Biochemist: The target is a DUF5615 family PIN-like protein from Halobacteria.

Target sequence: MHTARDEETLGDSDREQLRYAVEKDWLLLTFDDDFLSLVEGRGLEHRGLLYVRQAGRQIGDIVKVVDEHLQYRSAEDQSIQYL

Starting minibinder: QLSRYLRRAEELVRRYLETDEDEDASRAGSPEEQLRRVAAFYRYFSRRSGADFRLLLFADEPTRRYRLSLEVRLGGQRVLIRFFAFSEEELRAQ

Computed backbone of the complex, before any changes:
């Protein structure tokens, strides 16, 4: 499904989402260690990836950690970070 | 059906902006609970970014599977947050 609005549909392939992020220069954030393993194991291109563990945390705590990280992130930092 | 799902998710986010409850980030069981998690993440991100959010579905046409994702701006940076994936059958059960 494709629309010109918020319903625009892209392939659900992990590679297609990564390609979207690279093309648009978006930092990716994931809670899924299977996705993290895919990116690391295959050396897939990205513009930065944040992995956030959810267990034992409240959403406000996660947002604070992410926001704090982004305060110090440099524009050229495309590393994978474990938050 | 996808449009209805996206509008429902957006409605939940807007409604949830009126609460101050913090929420457990642990994985929720039902799709509705997962939507509440998306709304809660937007509430906290919007407090910091001030930008509107955009919901996106990433679809794999051959398998008819979808992933709900949230685009936000945080600290002047663009972040694409990956949430949960579901099948067309699971979407229809909503």
């Amino acid at each position: 499904m494709h629309t010109a609005r918020d319903e625009e549909t892209l392939g659900d392939s992990d590679r297609e989402q990564l390609r979207y992020a690279v093309e648009k220069d978006w930092l990716l954030l994931t809670f899924d260690d299977d996705f993290l393993s895919l990116v690391e194991g295959r050396g897939l291109e990205h513009r930065g990836l944040l992995y956030v563990r959810q267990a034992g945390r409240q959403i406000g705590d996660i947002v604070k950690v992410v926001d704090e990280h982004l305060q110090y992130r440099s524009a050229e930092d495309q590393s994978i970070q474990y938050l | 059906q996808l449009s209805r799902y996206l509008r429902r998710a957006e409605e939940l986010v807007r409604r949830y902006l009126e609460t101050d409850e913090d929420e457990d980030a642990s994985r929720a069981g039902s799709p509705e609970e997962q939507l509440r998690r998306v709304a809660a993440f937007y509430r906290y991100f919007s407090r910091r970014s001030g930008a509107d959010f955009r919901l996106l579905l990433f679809a794999d046409e051959p398998t008819r599977r979808y992933r709900l994702s949230l685009e936000v701006r945080l600290g002047g940076q663009r972040v694409l947050i990956r949430f949960f994936a579901f099948s067309e059958e699971e979407l229809r059960a909503q």

Every rise, fall or lack of change in binding is a computed judgment, and the structures too are predicted rather than measured.

The first step makes Asp22Tyr, Tyr44Phe, Leu57Ile and Arg82Glu in the binder. What do the original residues touch?

Structural biologist: Loop residue Asp22 hydrogen-bonds to target Gly60, helical Tyr44 covers target Ile59, Gly60 and Val63, and Leu57 has no steady partner. Arg82, on the third strand, salt-bridges target Asp14. Computed binding goes down. Glu82 puts negative charge beside Asp14, a likely cause, though Tyr22 also loses the Gly60 bond.

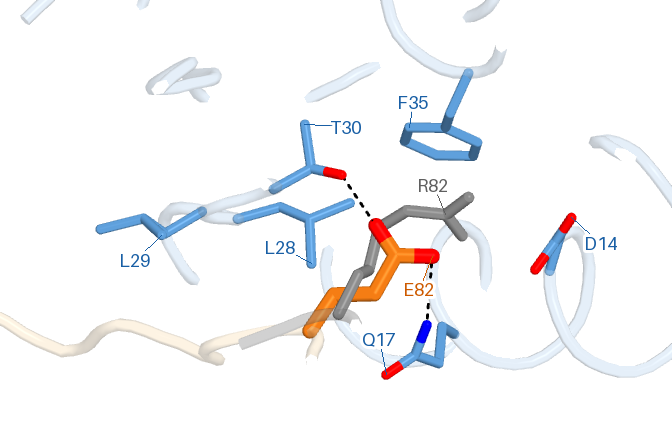
Arg82Glu near target Asp14 and Gln17, with the old side chain gray, the new orange and target residues blue. The close-ups each come from a single predicted structure, whose polar contacts are dashed; the text follows the consensus of the predictions, so the two can differ.

Biochemist: What about Arg7Glu, Asp24Glu, Phe58Trp and Ala59Lys?

Structural biologist: Only Phe58, on the first strand, has substantial contact, against target Gln17 and Tyr20. Computed binding holds about level. Trp58 also reaches target Thr9, and Lys59's backbone bonds to target Gly11, but losses elsewhere may offset these.

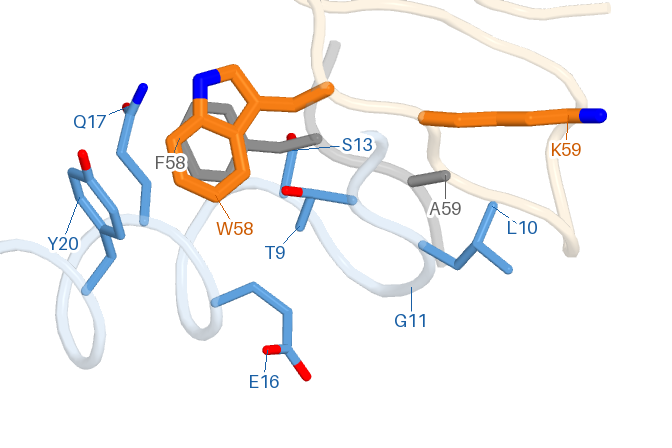
Phe58Trp and Ala59Lys near target Thr9, Gly11, Gln17 and Tyr20.

Biochemist: And the loop replacements Asp24Gly and Ser30Thr?

Structural biologist: Asp24 grazes target Arg57 and Gln58, while Ser30 has no lasting contact. There is little change in computed binding. Neither new residue engages the target, suggesting these side chains contribute little.

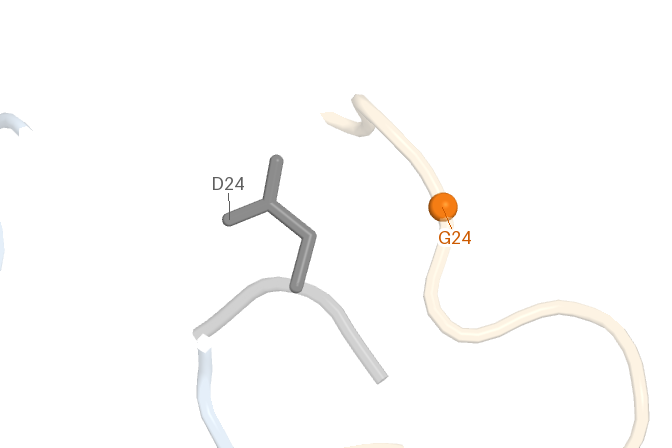
Asp24Gly, with the old binder overlaid on the new pose and no target residue close enough to draw.

Biochemist: How do Ser26Glu and Ser49Tyr fare?

Structural biologist: Both sit in loops, and only Ser26 brushes the target, around Gln54. Computed binding stays much the same. Tyr49 hydrogen-bonds to target Asp67, but binder Gln77 loses its bond to target Leu70, perhaps an even trade.

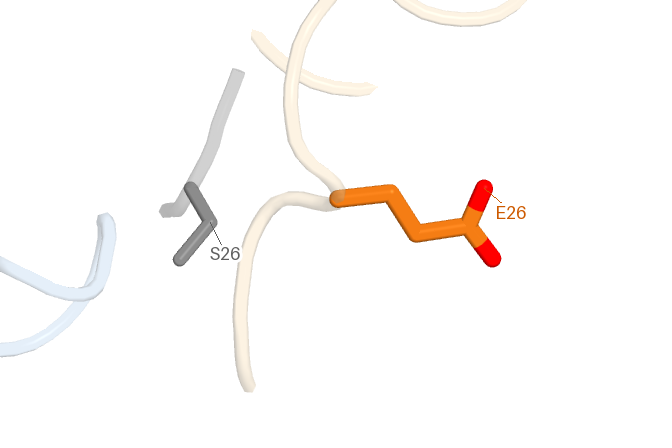
Ser26Glu, with the old binder overlaid on the new pose and no target residue near enough to show.

Biochemist: Next come Asp24Asn, Arg37Ala, Ser69Tyr and Val79Ala.

Structural biologist: Arg37, in the second helix, hydrogen-bonds to target Gln54, and Ser69, in the second strand, to target Gln17. Asp24 and strand residue Val79 make only glancing contact. Down goes computed binding. The binder shifts, with Ala37 meeting target Ile59 and Ala79 meeting target Leu27 and Leu70. Tyr69 keeps the Gln17 bond, but its bulk may disturb the fit.

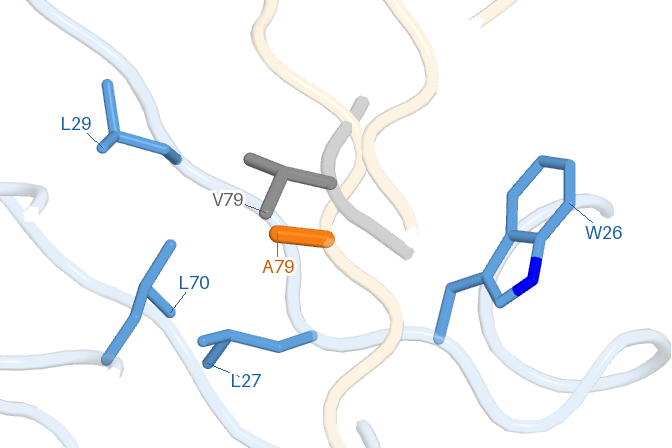
Val79Ala beside target Trp26, Leu27, Leu29 and Leu70.

Biochemist: What happens with Asp60Arg and Ser69His?

Structural biologist: Asp60, on the first strand, lies against target Asp12, and Ser69 has its Gln17 bond. Computed binding drops. Arg60 gains a salt bridge to Asp12, but His69 loses contact and the binder moves. Both larger residues at 69 accompany a shift, so space there may be tight.

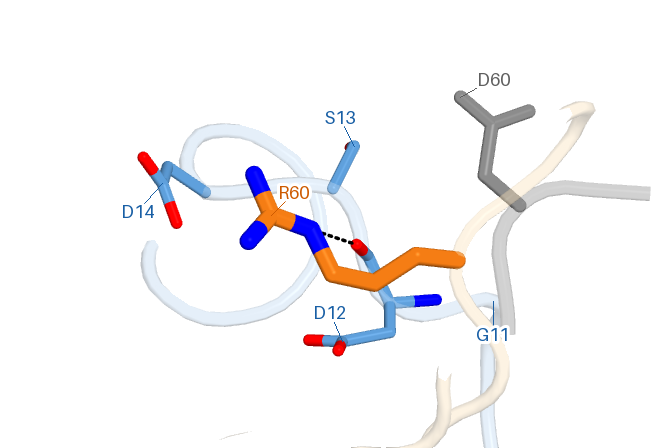
Asp60Arg near target Asp12 and Asp14.

Biochemist: And Arg37Leu with Tyr44Arg, both in the second helix?

Structural biologist: These replace the bond to target Gln54 and the ring over target Ile59, Gly60 and Val63. Computed binding goes up, and this becomes the template. Leu37 nestles against target Phe31 and Ile59, while Arg44 runs along target Val63 and Lys64 and salt-bridges Asp67. Matching a greasy patch with leucine and an acid with arginine plausibly helps, though their shares cannot be separated.

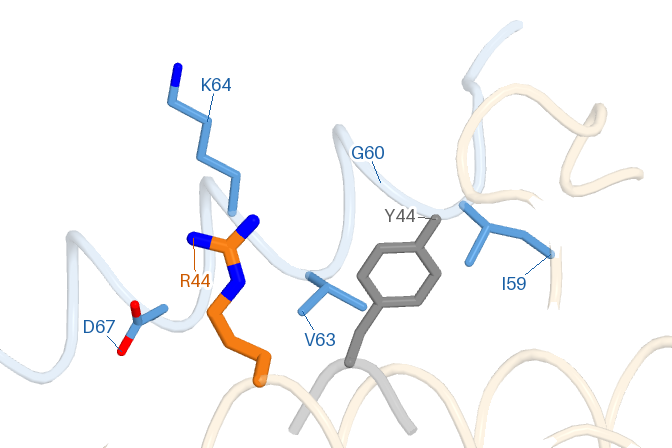
Tyr44Arg beside target Val63, Lys64 and Asp67.

Biochemist: On that template, what do Glu23Leu and Ser30Thr do?

Structural biologist: Loop residue Glu23 shares a backbone hydrogen bond with target Ile59, and Ser30 has no regular partner. The step sends computed binding down. Leu23 keeps the bond, but the binder shifts and Leu37 leaves target Phe31. Thr30 was tolerated earlier, so Leu23 is the likelier cause.

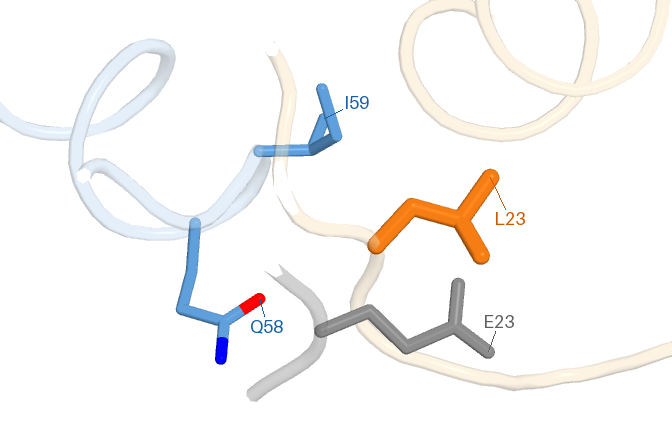
Glu23Leu next to target Gln58 and Ile59.

Biochemist: Consider Arg14Glu, Ala40Leu, Phe41Val and Arg54Gln.

Structural biologist: In the second helix, Phe41 fits against target Phe31, Ile62, Val63 and Val66, while Ala40 skims Ile59 and Val63. Strand residue Arg54 touches target Ala4, and Arg14 has no steady contact. Computed binding goes down sharply. In a shifted pose, Leu40 and Val41 both rest on Ile59, and Gln54 of the binder loses contact. Valine is probably too small to fill the ring's place.

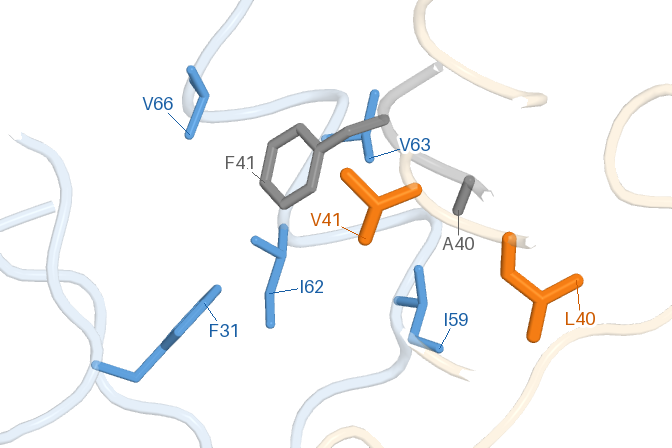
Phe41Val and Ala40Leu near target Phe31, Ile59, Ile62, Val63 and Val66.

Biochemist: What of Phe53Gln, Leu56Ala, Leu80Glu and Phe83Asn?

Structural biologist: Leu80, on the third strand, contacts target Gln17, Tyr20, Trp26 and Leu28. Loop residue Phe83 meets target Phe31, while Phe53 and Leu56 touch only lightly. Computed binding falls. Glu80 keeps its backbone pairing with target Leu27 and Leu29 but loses Gln17 and Tyr20, and Asn83 hardly reaches Phe31. Removing so much hydrophobic surface probably costs.

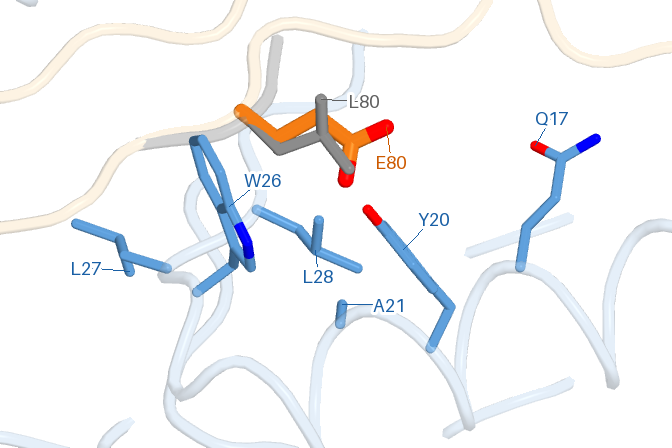
Leu80Glu among target Gln17, Tyr20, Trp26 and Leu28.

Biochemist: Now take Pro31Val, Gln77Leu, Arg78Pro and Leu80Phe.

Structural biologist: Helical Pro31 has no steady partner. On the third strand, Gln77 hydrogen-bonds to target Leu70 and Arg73, Arg78 leans on target Trp26, and Leu80 sits as before. Computed binding rises, so the template takes all four replacements. Leu77 lies against target Leu70, Arg73 and Ala75, Pro78 retains Trp26 and backbone pairing with Leu27, and Phe80 meets Tyr20, Trp26 and Leu28. Better nonpolar packing along the strand may explain the joint gain.

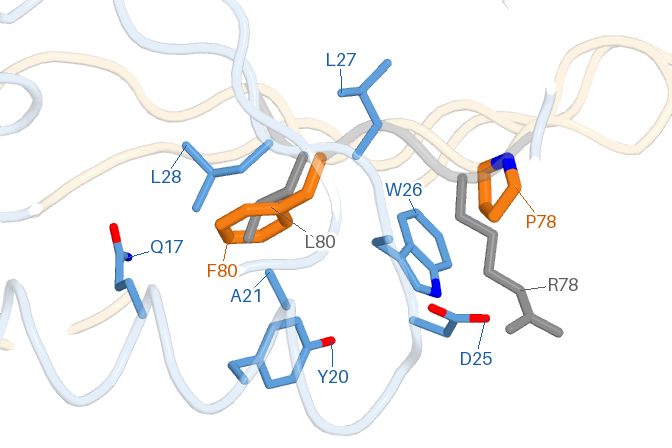
Leu80Phe and Arg78Pro near target Tyr20, Trp26, Leu27 and Leu28.

Biochemist: How about Arg27Val and Pro62Arg?

Structural biologist: Neither loop residue has a persistent target contact. Computed binding is essentially unchanged. Val27 reaches target Gln54, Ile59 and Ile62, but binder Glu33 and Arg36 let go of Ile59, so one contact may simply substitute for another.

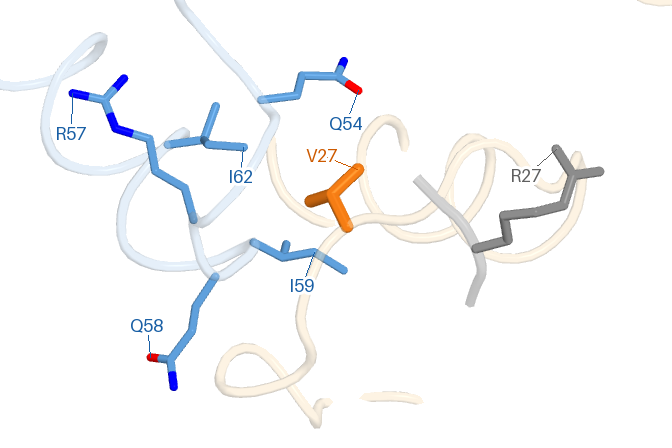
Arg27Val near target Gln54, Ile59 and Ile62, with the old binder overlaid on the new pose.

Biochemist: And Glu33Arg, Phe41Arg, Phe45Met and Arg82His?

Structural biologist: Along the second helix, Glu33 touches target Ile59, Phe41 the patch around target Val63, and Phe45 target Asp67 and Leu70. Arg82 now salt-bridges target Asp14 and Asp32. Computed binding goes down steeply. No reliable arrangement of the complex emerges, so new contacts are unknown. Putting charge into Phe41's greasy site and removing Arg82 are both plausible causes.

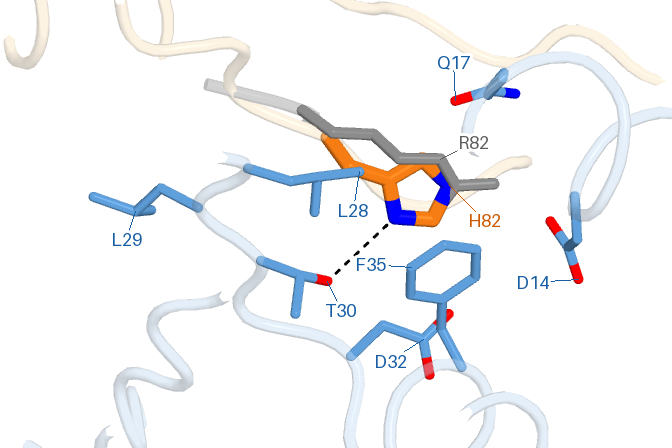
Arg82His with target Asp14, Gln17, Asp32 and Phe35.

Biochemist: What follows from Asp24Met, Phe41Ile, Pro78Trp and Arg82Ile?

Structural biologist: Asp24 grazes target Ile59, Pro78 rests on target Trp26, and Phe41 and Arg82 sit as just described. Computed binding takes a large fall. The binder shifts, and although Trp78 keeps Trp26, Ile41 scarcely reaches target Phe31 and Val63, and Ile82 cannot form salt bridges. Hydrophobicity alone seems insufficient at either position.

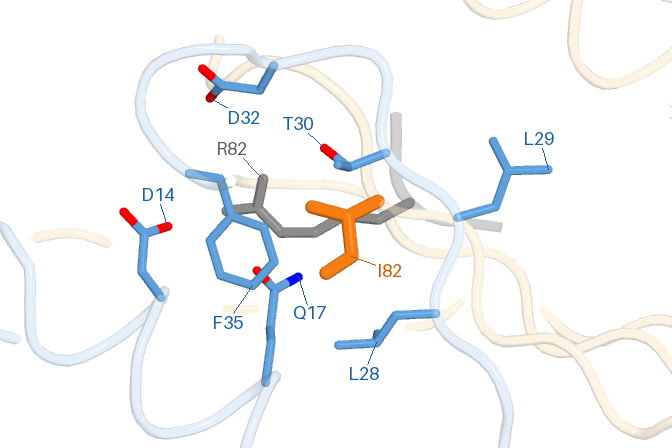
Arg82Ile near target Asp14, Gln17, Leu28, Asp32 and Phe35.

Biochemist: What about Arg67Glu with Phe80Leu?

Structural biologist: Arg67, on the second strand, hydrogen-bonds to target Gln17, and Phe80 contacts target Tyr20, Trp26 and Leu28. Computed binding declines. Glu67 keeps the bond but brings negative charge near target Asp14, while Leu80 loses Tyr20. Either could be responsible.

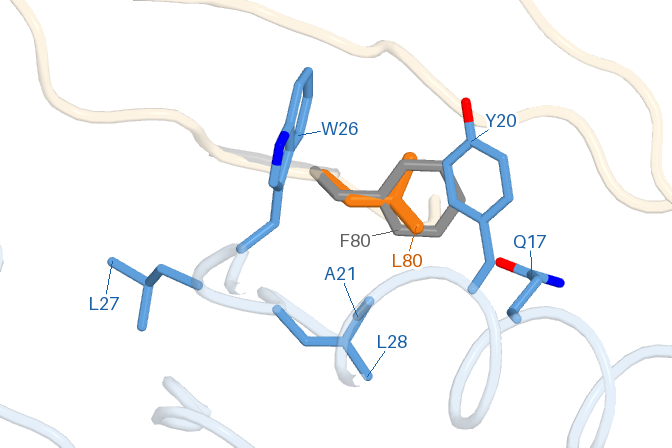
Phe80Leu beside target Tyr20, Trp26 and Leu28.

Biochemist: And Asp24Ser, Ala40Leu, Leu74Phe and Phe80Leu?

Structural biologist: Asp24 brushes target Ile59, Ala40 touches target Val63, strand residue Leu74 meets target Leu70, and Phe80 sits as before. This takes computed binding down. Leu40 contacts Ile59 instead, Phe74 adds target Gln71, and Leu80 loses Trp26. In both returns to leucine an aromatic partner is lost, suggesting phenylalanine spans this site better, though neither isolates it.

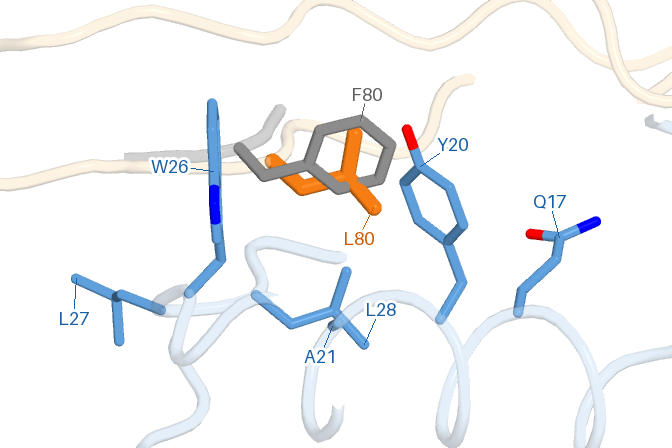
Phe80Leu among target Gln17, Tyr20, Trp26 and Leu28.

Biochemist: Which design is best overall, and what does this target want?

Structural biologist: The best is the template carrying Pro31Val, Arg37Leu, Tyr44Arg, Gln77Leu, Arg78Pro and Leu80Phe. Its computed binding is far above the starting design's, and its interface is predicted with confidence.

Final sequence: QLSRYLRRAEELVRRYLETDEDEDASRAGSVEEQLRLVAAFYRRFSRRSGADFRLLLFADEPTRRYRLSLEVRLGGLPVFIRFFAFSEEELRAQ

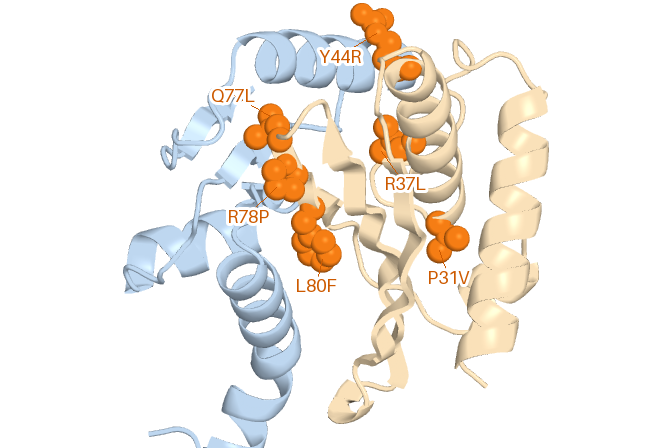
The final complex, with the target pale blue, the binder pale orange and side chains that differ from the start as orange spheres.

Structural biologist: The predictions favor a binder strand whose backbone pairs with target Leu27 and Leu29, with Leu77 against target Leu70 and aromatic Phe80 spanning target Tyr20 and Trp26. Alongside it, they favor a helix placing Leu37 and a large ring, Phe41, on the hydrophobic surface formed by target Phe31, Ile59, Ile62, Val63 and Val66. Positive side chains suit the flanking acids: Arg44 at target Asp67, and Arg82 at target Asp14 and Asp32.

Though the replacements came in groups, the predictions argue against shrinking or charging position 41, giving up Arg82, placing acids near target Asp14, enlarging Ser69 or making 80 and 83 polar. Extra contacts from peripheral loops bring no clear predicted gain.